The target is a stress-response A/B barrel domain-containing protein from Dickeya.

Target sequence: MLFTFKNPYNWSSPAALEAEEITRSHPLHISEIRGWGCGRNITDRAVAADFVVLGMFDTQQDVAAYLVHSNHQVGVEKWKAIAEWNVVDIDLNSDLSHTYGLLRSLGMAGNNCLEVVGD

Starting nanobody, numbered sequentially along the chain: QVQLVESGGGLVQAGGSLRLSCAASGSISDYDILGWYRQAPGKERELVAAIISPDFKDYADSVKGRFTISRDNAKNTVYLQMNSLKPEDTAVYYCNFGRRIGFFIFRDKYSYWGKGTPVTVSS

Predicted structure:
């Protein structure tokens, strides 16, 4: 999941800090999440997104349960007000490549089925 | 491997206060997740409070304004201050520690639990 802020929002915005905090808390409330990582962009490249979220799940059914979970939907509402996003889901056991080079740059060590999921 | 030891539970009257402590046997970084969970008889274990990052704490709605989670890095200890206790707060309270491995926090692997400390709030 890659988030890009809409104008005039940035990491100084209270709404951005709230959205980040809610997103970082999801694994505490959503049992289907097996692994979770978040990070802010550190460069000023024109093509860079502002925030990345990586989630690991055992099955696609677990991803579906996560997507409709009420705690996740709170995060969706917060991000929808301040950002746009893109998502890719991959199978770590059969497809180690994906359309975004993001997982390569993050140095992931997971060996379970990974679906990179976010809203 | 981290071992967690809870203390500070017991019997208290409604409206009273307790402070739970959880001592860890190993180093805890600022980006590890530290939390308190509780389980009442016949109920599922539920989140009470967590420290997710140095600047972010999460609380269950039922305890907001009454409970405060904190940490003492020098002592490798996390605390739960429980004020204005209610009979419905009666449960076994468990400390949880989730170690961050690289970019990720994992639910089961590198997640550690204490044995629990019972809290009884009488009416």

All structures and binding effects here are computed predictions, and none is an experimental measurement.

The first round tries F104M in the binder's CDR3, where Phe104 rests against target Trp36, Leu54, Met56 and Met108. The variant is expected to bind about as well as the starting design, which remains the running best. Methionine keeps most of these partners, trading target Met108 for Gly35, while binder Arg100 comes near the like charge of target Arg24. A long, flexible, nonpolar side chain can apparently stand in for the ring.

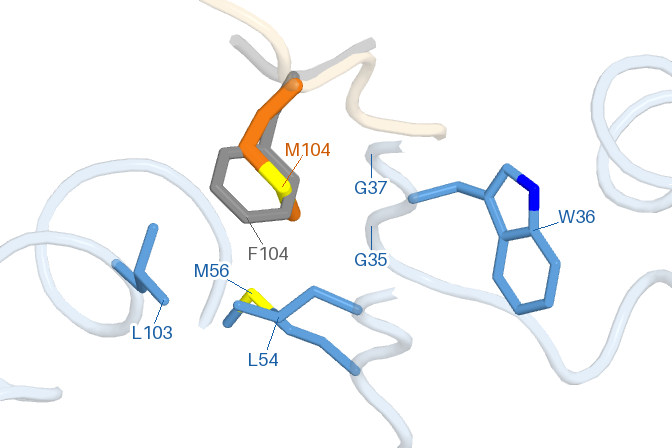
F104M near target Trp36, Leu54 and Met56, with the old binder laid onto the new pose (old side chain gray, new one orange, target residues blue). The close-ups each come from a single predicted structure, whose polar contacts are dashed; the text counts only contacts that most of the models share.

Round two makes F106V/D108W in CDR3. Binder Phe106 lies against target Gly35 and Met56, and binder Asp108 forms a salt bridge with target Arg34. This is expected to be a far weaker binder, and it cannot be placed reliably on the target. Lost nonpolar surface, the lost charge pair or both could be responsible.

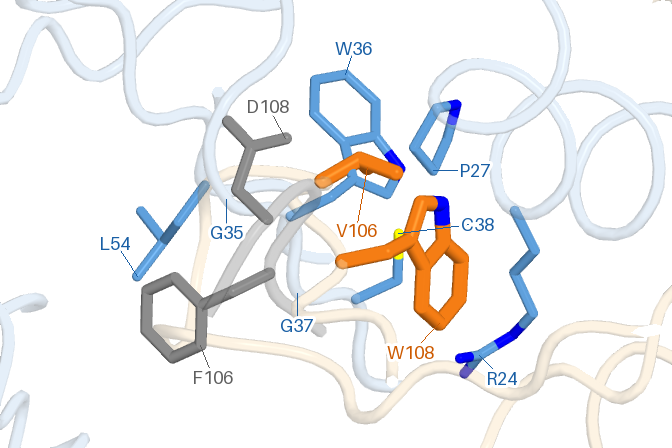
F106V/D108W laid onto the earlier pose, with target Pro27, Gly35 and Trp36.

Round three combines F56K/F103Q/I105M. In CDR2, Phe56 touches target Glu21. In CDR3, Phe103 covers target Gly37, Cys38 and Leu54, and Ile105 pairs its backbone with that of target Trp36. A much weaker binder is expected, with no dependable binding geometry. Making both aromatic residues polar may cost packing, but the edits cannot be judged separately.

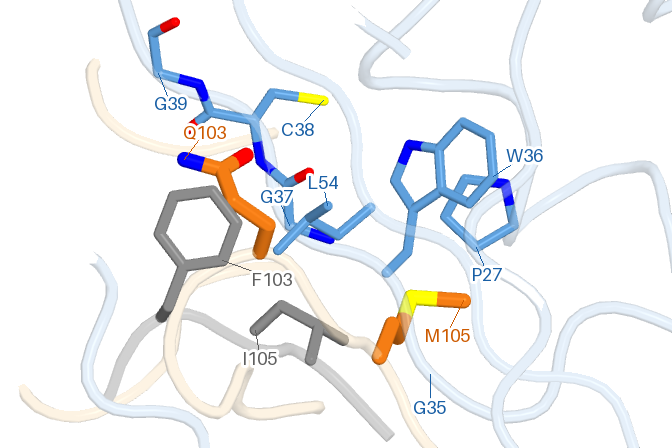
F103Q and I105M laid onto the earlier pose, near target Trp36, Gly37 and Cys38.

Next, F56I/F104P changes the binder's contact with target Glu21 and its ring on the patch around target Leu54. The result is expected to be a far weaker binder, and its position is unresolved. Proline lacks a backbone NH and restricts the chain, so it may distort CDR3, though F56I could also contribute.

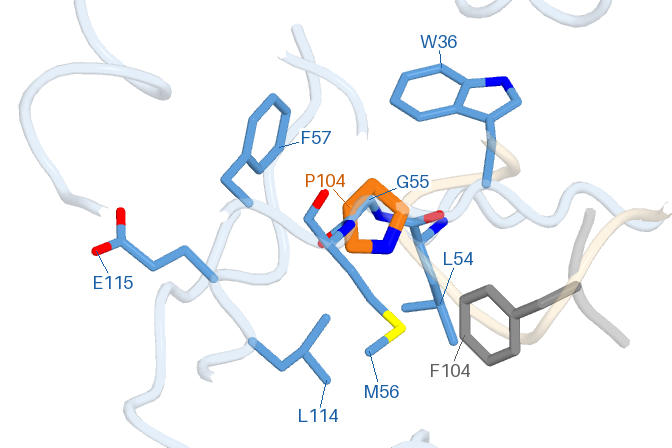
F104P laid onto the earlier pose, near target Trp36, Leu54 and Met56.

Round five tests F104T alone, replacing the ring that meets target Trp36, Leu54, Met56 and Met108. This edit is enough to give what is expected to be a much weaker binder, with no reliable placement. Threonine is probably too short and polar for the patch.

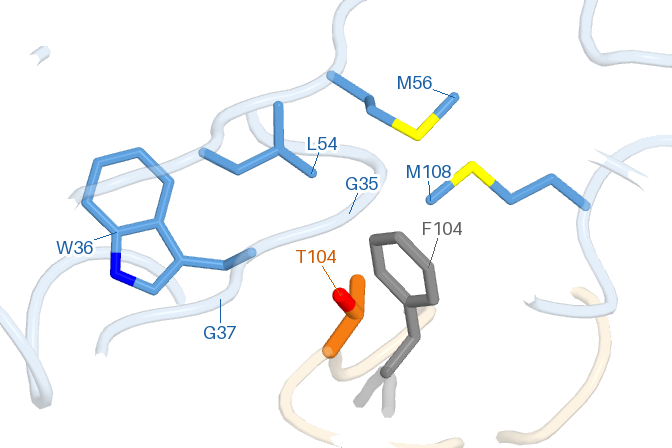
F104T with target Trp36, Leu54, Met56 and Met108.

Round six makes I33V/F56T/R107K. Ile33 in CDR1 touches target Leu28, and binder Phe56 touches target Glu21. Arg107 in CDR3 hydrogen-bonds to the target backbone at Pro27, Ile30, Ser31 and Ile33, and pairs backbones with target Arg34. The variant is expected to be a weaker binder. Valine still reaches Leu28, and lysine keeps those bonds except the one to Ser31. Threonine, however, finds no lasting partner, and binder Asp108 loses its salt bridge. These losses plausibly add up.

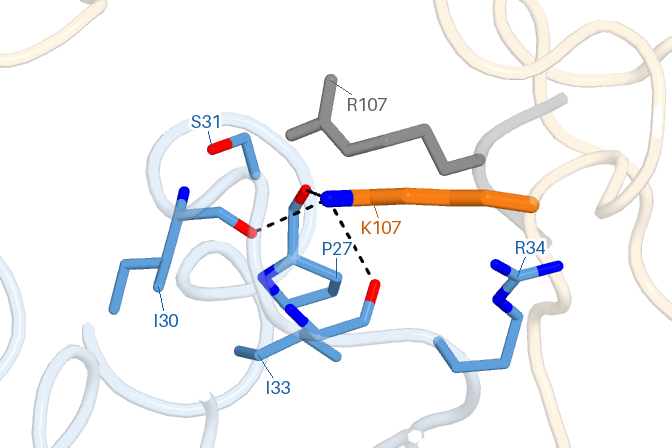
R107K with target Pro27, Ile30, Ser31, Ile33 and Arg34.

In round seven, F106L/R107T replaces the binder's ring on target Gly35 and Met56 and its arginine reaching the target loop around Ser31. Binding is expected to be about unchanged, so the starting design is kept. Leucine shifts to target Met108, while threonine bonds to the backbone of target Ile33 and Arg34. Binder Tyr37 and Ala50 gain contact with target Leu28, which may offset the lost loop bonds.

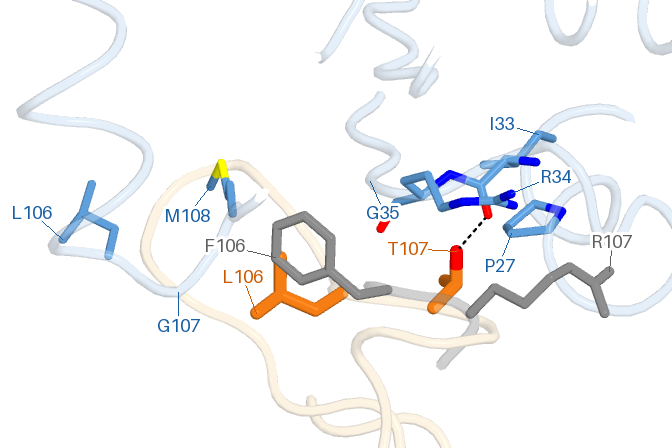
F106L/R107T with target Pro27, Ile33, Arg34 and Met108.

Round eight tries F103I/I105V/D108T. The old CDR3 residues supply, respectively, packing around target Gly37, backbone pairing with target Trp36 and the salt bridge to target Arg34. A far weaker binder is expected, and no trustworthy complex emerges. Threonine cannot supply the negative charge, but the other edits may matter as well.

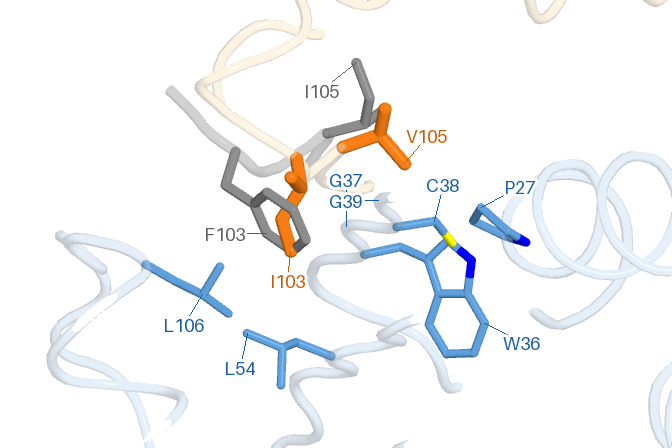
F103I and I105V laid onto the earlier pose, near target Trp36, Gly37 and Cys38.

Round nine makes I33R/F104W, where binder Ile33 touches target Leu28 and binder Phe104 occupies the patch around target Leu54. This is expected to be a stronger binder and becomes the running best. Arginine still touches Leu28. Tryptophan spans target Gly35, Trp36, Leu54, Met56 and Leu114, although binder Arg107 gives up its bonds to target Pro27 and Ile30. The larger ring may fill the patch better, but its effect is not isolated from I33R.

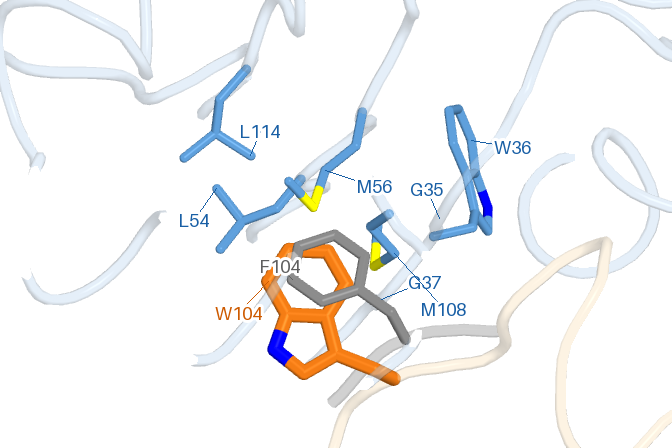
F104W with target Gly35, Trp36, Leu54, Met56 and Leu114.

Round ten applies W104L to this design, replacing the ring that stretches from target Gly35 to Leu114. The expectation is a much weaker binder, without a settled placement. Since methionine is tolerated in the starting design, hydrophobicity alone seems insufficient. Branched leucine may lack the reach or shape that methionine and the aromatic rings offer.

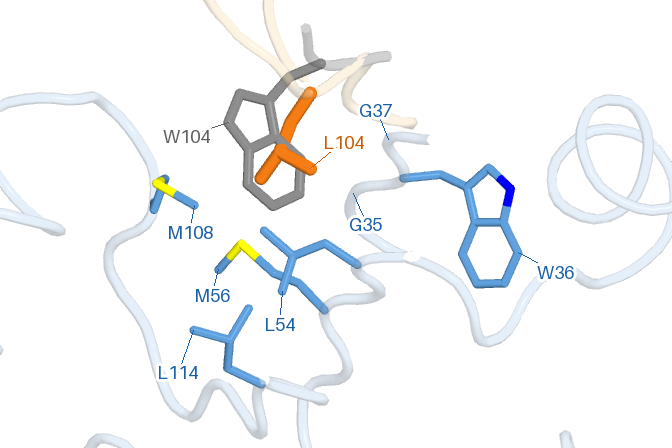
W104L with target Trp36, Leu54, Met56 and Leu114.

Round eleven, F103Y/I105F, alters the binder's ring over target Gly37, Cys38 and Leu54 and its residue paired with target Trp36. It is expected to be a far weaker binder, and its contacts cannot be assigned. The added hydroxyl or the new ring might crowd the target strand.

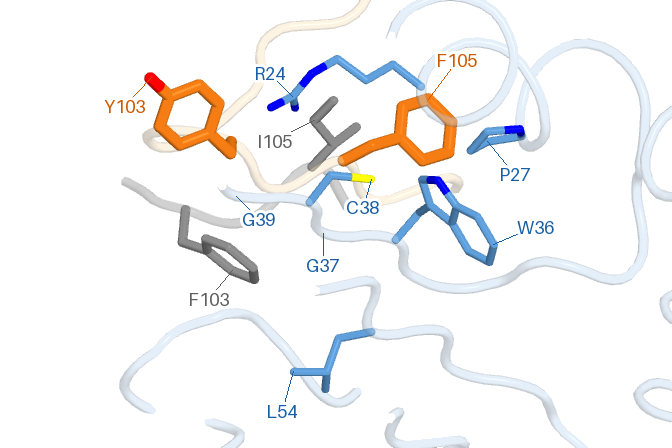
F103Y/I105F with target Trp36, Gly37, Cys38 and Leu54.

Round twelve tests A50S in CDR2, where Ala50 only grazes target Leu28. Small as the edit is, a much weaker binder is expected. Serine sits against Leu28, and binder Arg100 moves away from target Arg24, neither of which explains the drop. One possibility is the cost of burying a hydroxyl beside a nonpolar side chain.

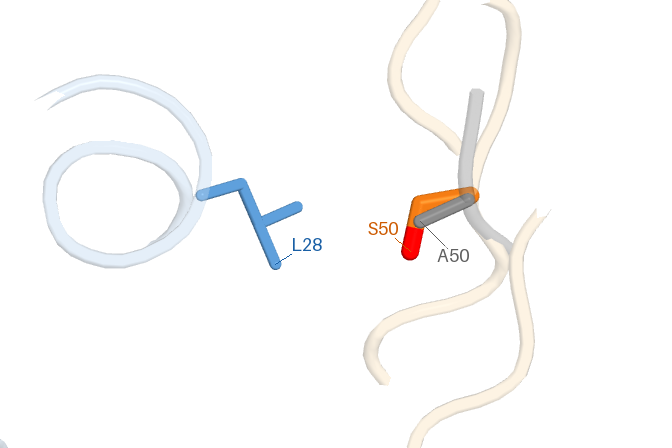
A50S beside target Leu28.

Round thirteen makes G98R at a CDR3 glycine with no persistent target contact. The variant is expected to be a stronger binder and is carried forward. Arg98 hydrogen-bonds to the backbone of target Pro27 and lies along target Leu28. Binder Asp32 also gains a salt bridge to target Arg24, whose backbone now bonds to binder Arg33 despite their like charges. Arginine probably helps by reaching across a gap to the target helix.

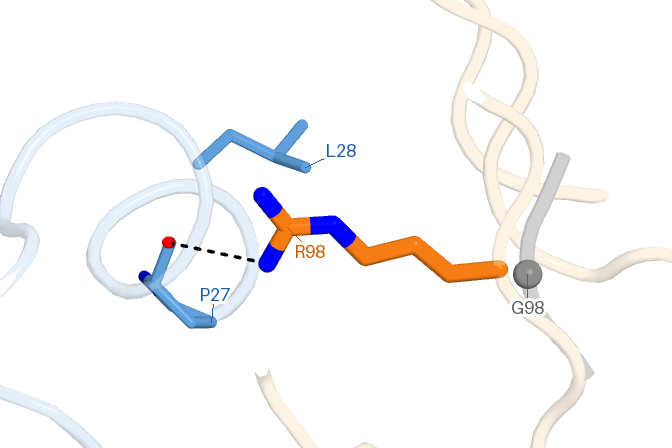
G98R with target Pro27 and Leu28.

Round fourteen combines R33A/I101V/F103I. Binder Arg33 contacts target Arg24 and Leu28, Ile101 in CDR3 has no regular partner, and binder Phe103 covers target Gly37, Cys38 and Leu54. A stronger binder is expected, and all three edits join the running best. Alanine retains Leu28, valine stays free, and isoleucine touches only Gly37, which binder Trp104 now also reaches. The salt bridge from binder Asp32 disappears. Relief of repulsion near target Arg24 may outweigh these losses, though no single edit can be credited.

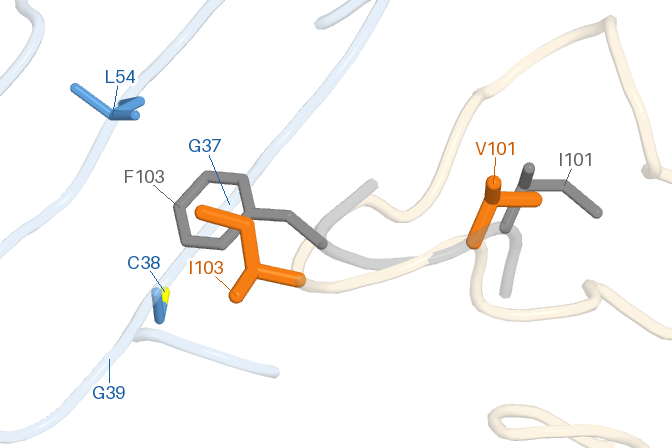
F103I and I101V with target Gly37, Cys38 and Leu54.

Round fifteen tries D58N/R98S/I105G. Asp58 in CDR2 hydrogen-bonds to target His29, binder Arg98 meets target Pro27 and Leu28, and binder Ile105 pairs with target Trp36. This is expected to be a far weaker binder, with no credible bound arrangement. Serine lacks arginine's reach, glycine may loosen the paired backbone, and the lost charge could also count.

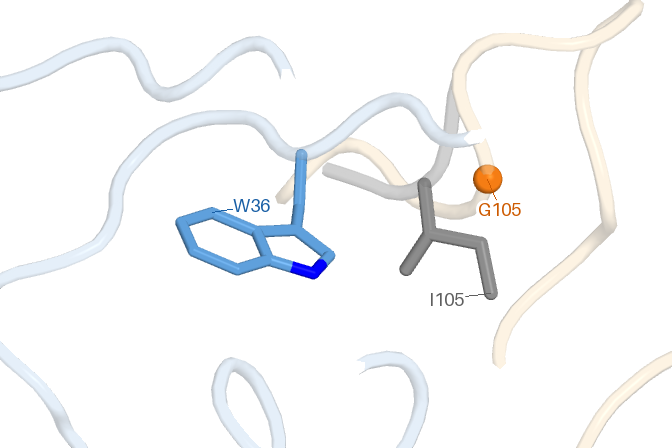
I105G laid onto the earlier pose, beside target Trp36.

Round sixteen makes R107L/D108A/K109T in CDR3. Binder Arg107 bonds to the backbone of target Ser31 and Arg34, binder Asp108 pairs with the charge of Arg34, and binder Lys109 touches target Leu106. A much weaker binder is expected, and its placement is uncertain. Stripping the polar side-chain contacts around Arg34 is a plausible cause.

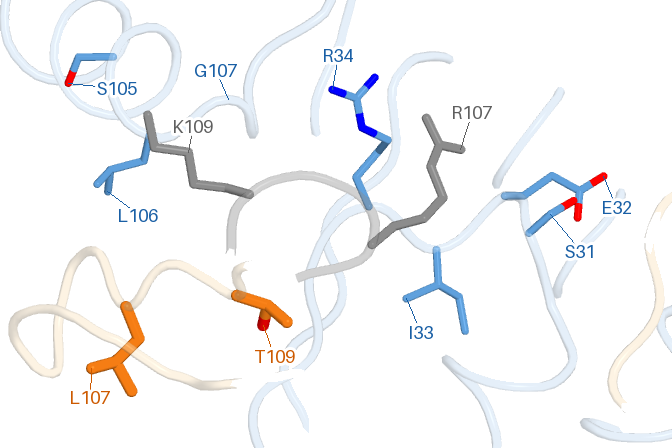
R107L and K109T laid onto the earlier pose, near target Ser31, Arg34 and Leu106.

The overall best is the design from round fourteen. It carries I33A/G98R/I101V/F103I/F104W and is expected to be a far stronger binder than the start, with a confidently modelled interface.

Final sequence: QVQLVESGGGLVQAGGSLRLSCAASGSISDYDALGWYRQAPGKERELVAAIISPDFKDYADSVKGRFTISRDNAKNTVYLQMNSLKPEDTAVYYCNFRRRVGIWIFRDKYSYWGKGTPVTVSS

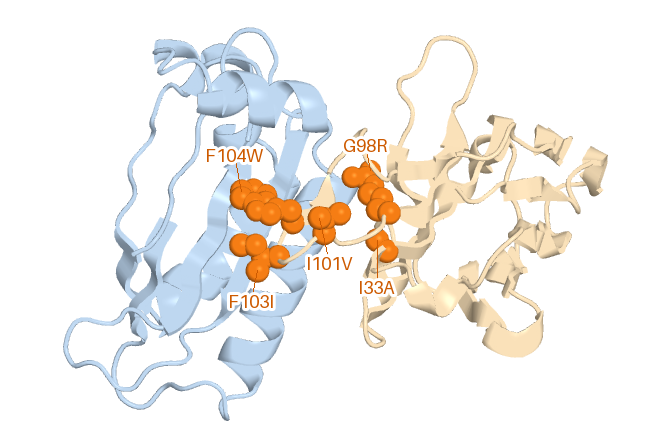
The final complex, with the target pale blue, the binder pale orange and side chains that differ from the start as orange spheres.

The predictions favor a binder whose CDR3 runs along the target strand, pairing the backbones of binder positions 105 and 107 with target Trp36 and Arg34. Binder position 104 calls for an aromatic or long nonpolar side chain: tryptophan is in the best design, phenylalanine and methionine serve, and threonine and leucine should be avoided. Keeping binder Ile105 and Asp108 is prudent, since every variant changing either is predicted to bind far more weakly, although always alongside other edits. Binder positions 103, 106 and 107 accept smaller residues in some combinations.

On the target helix, the predictions favor surrounding Leu28, with binder Arg98 reaching the nearby backbone and binder Asp58 bonding to target His29. They prefer alanine to serine at binder position 50 and, less certainly, a small neutral residue at binder position 33, which keeps extra positive charge away from target Arg24.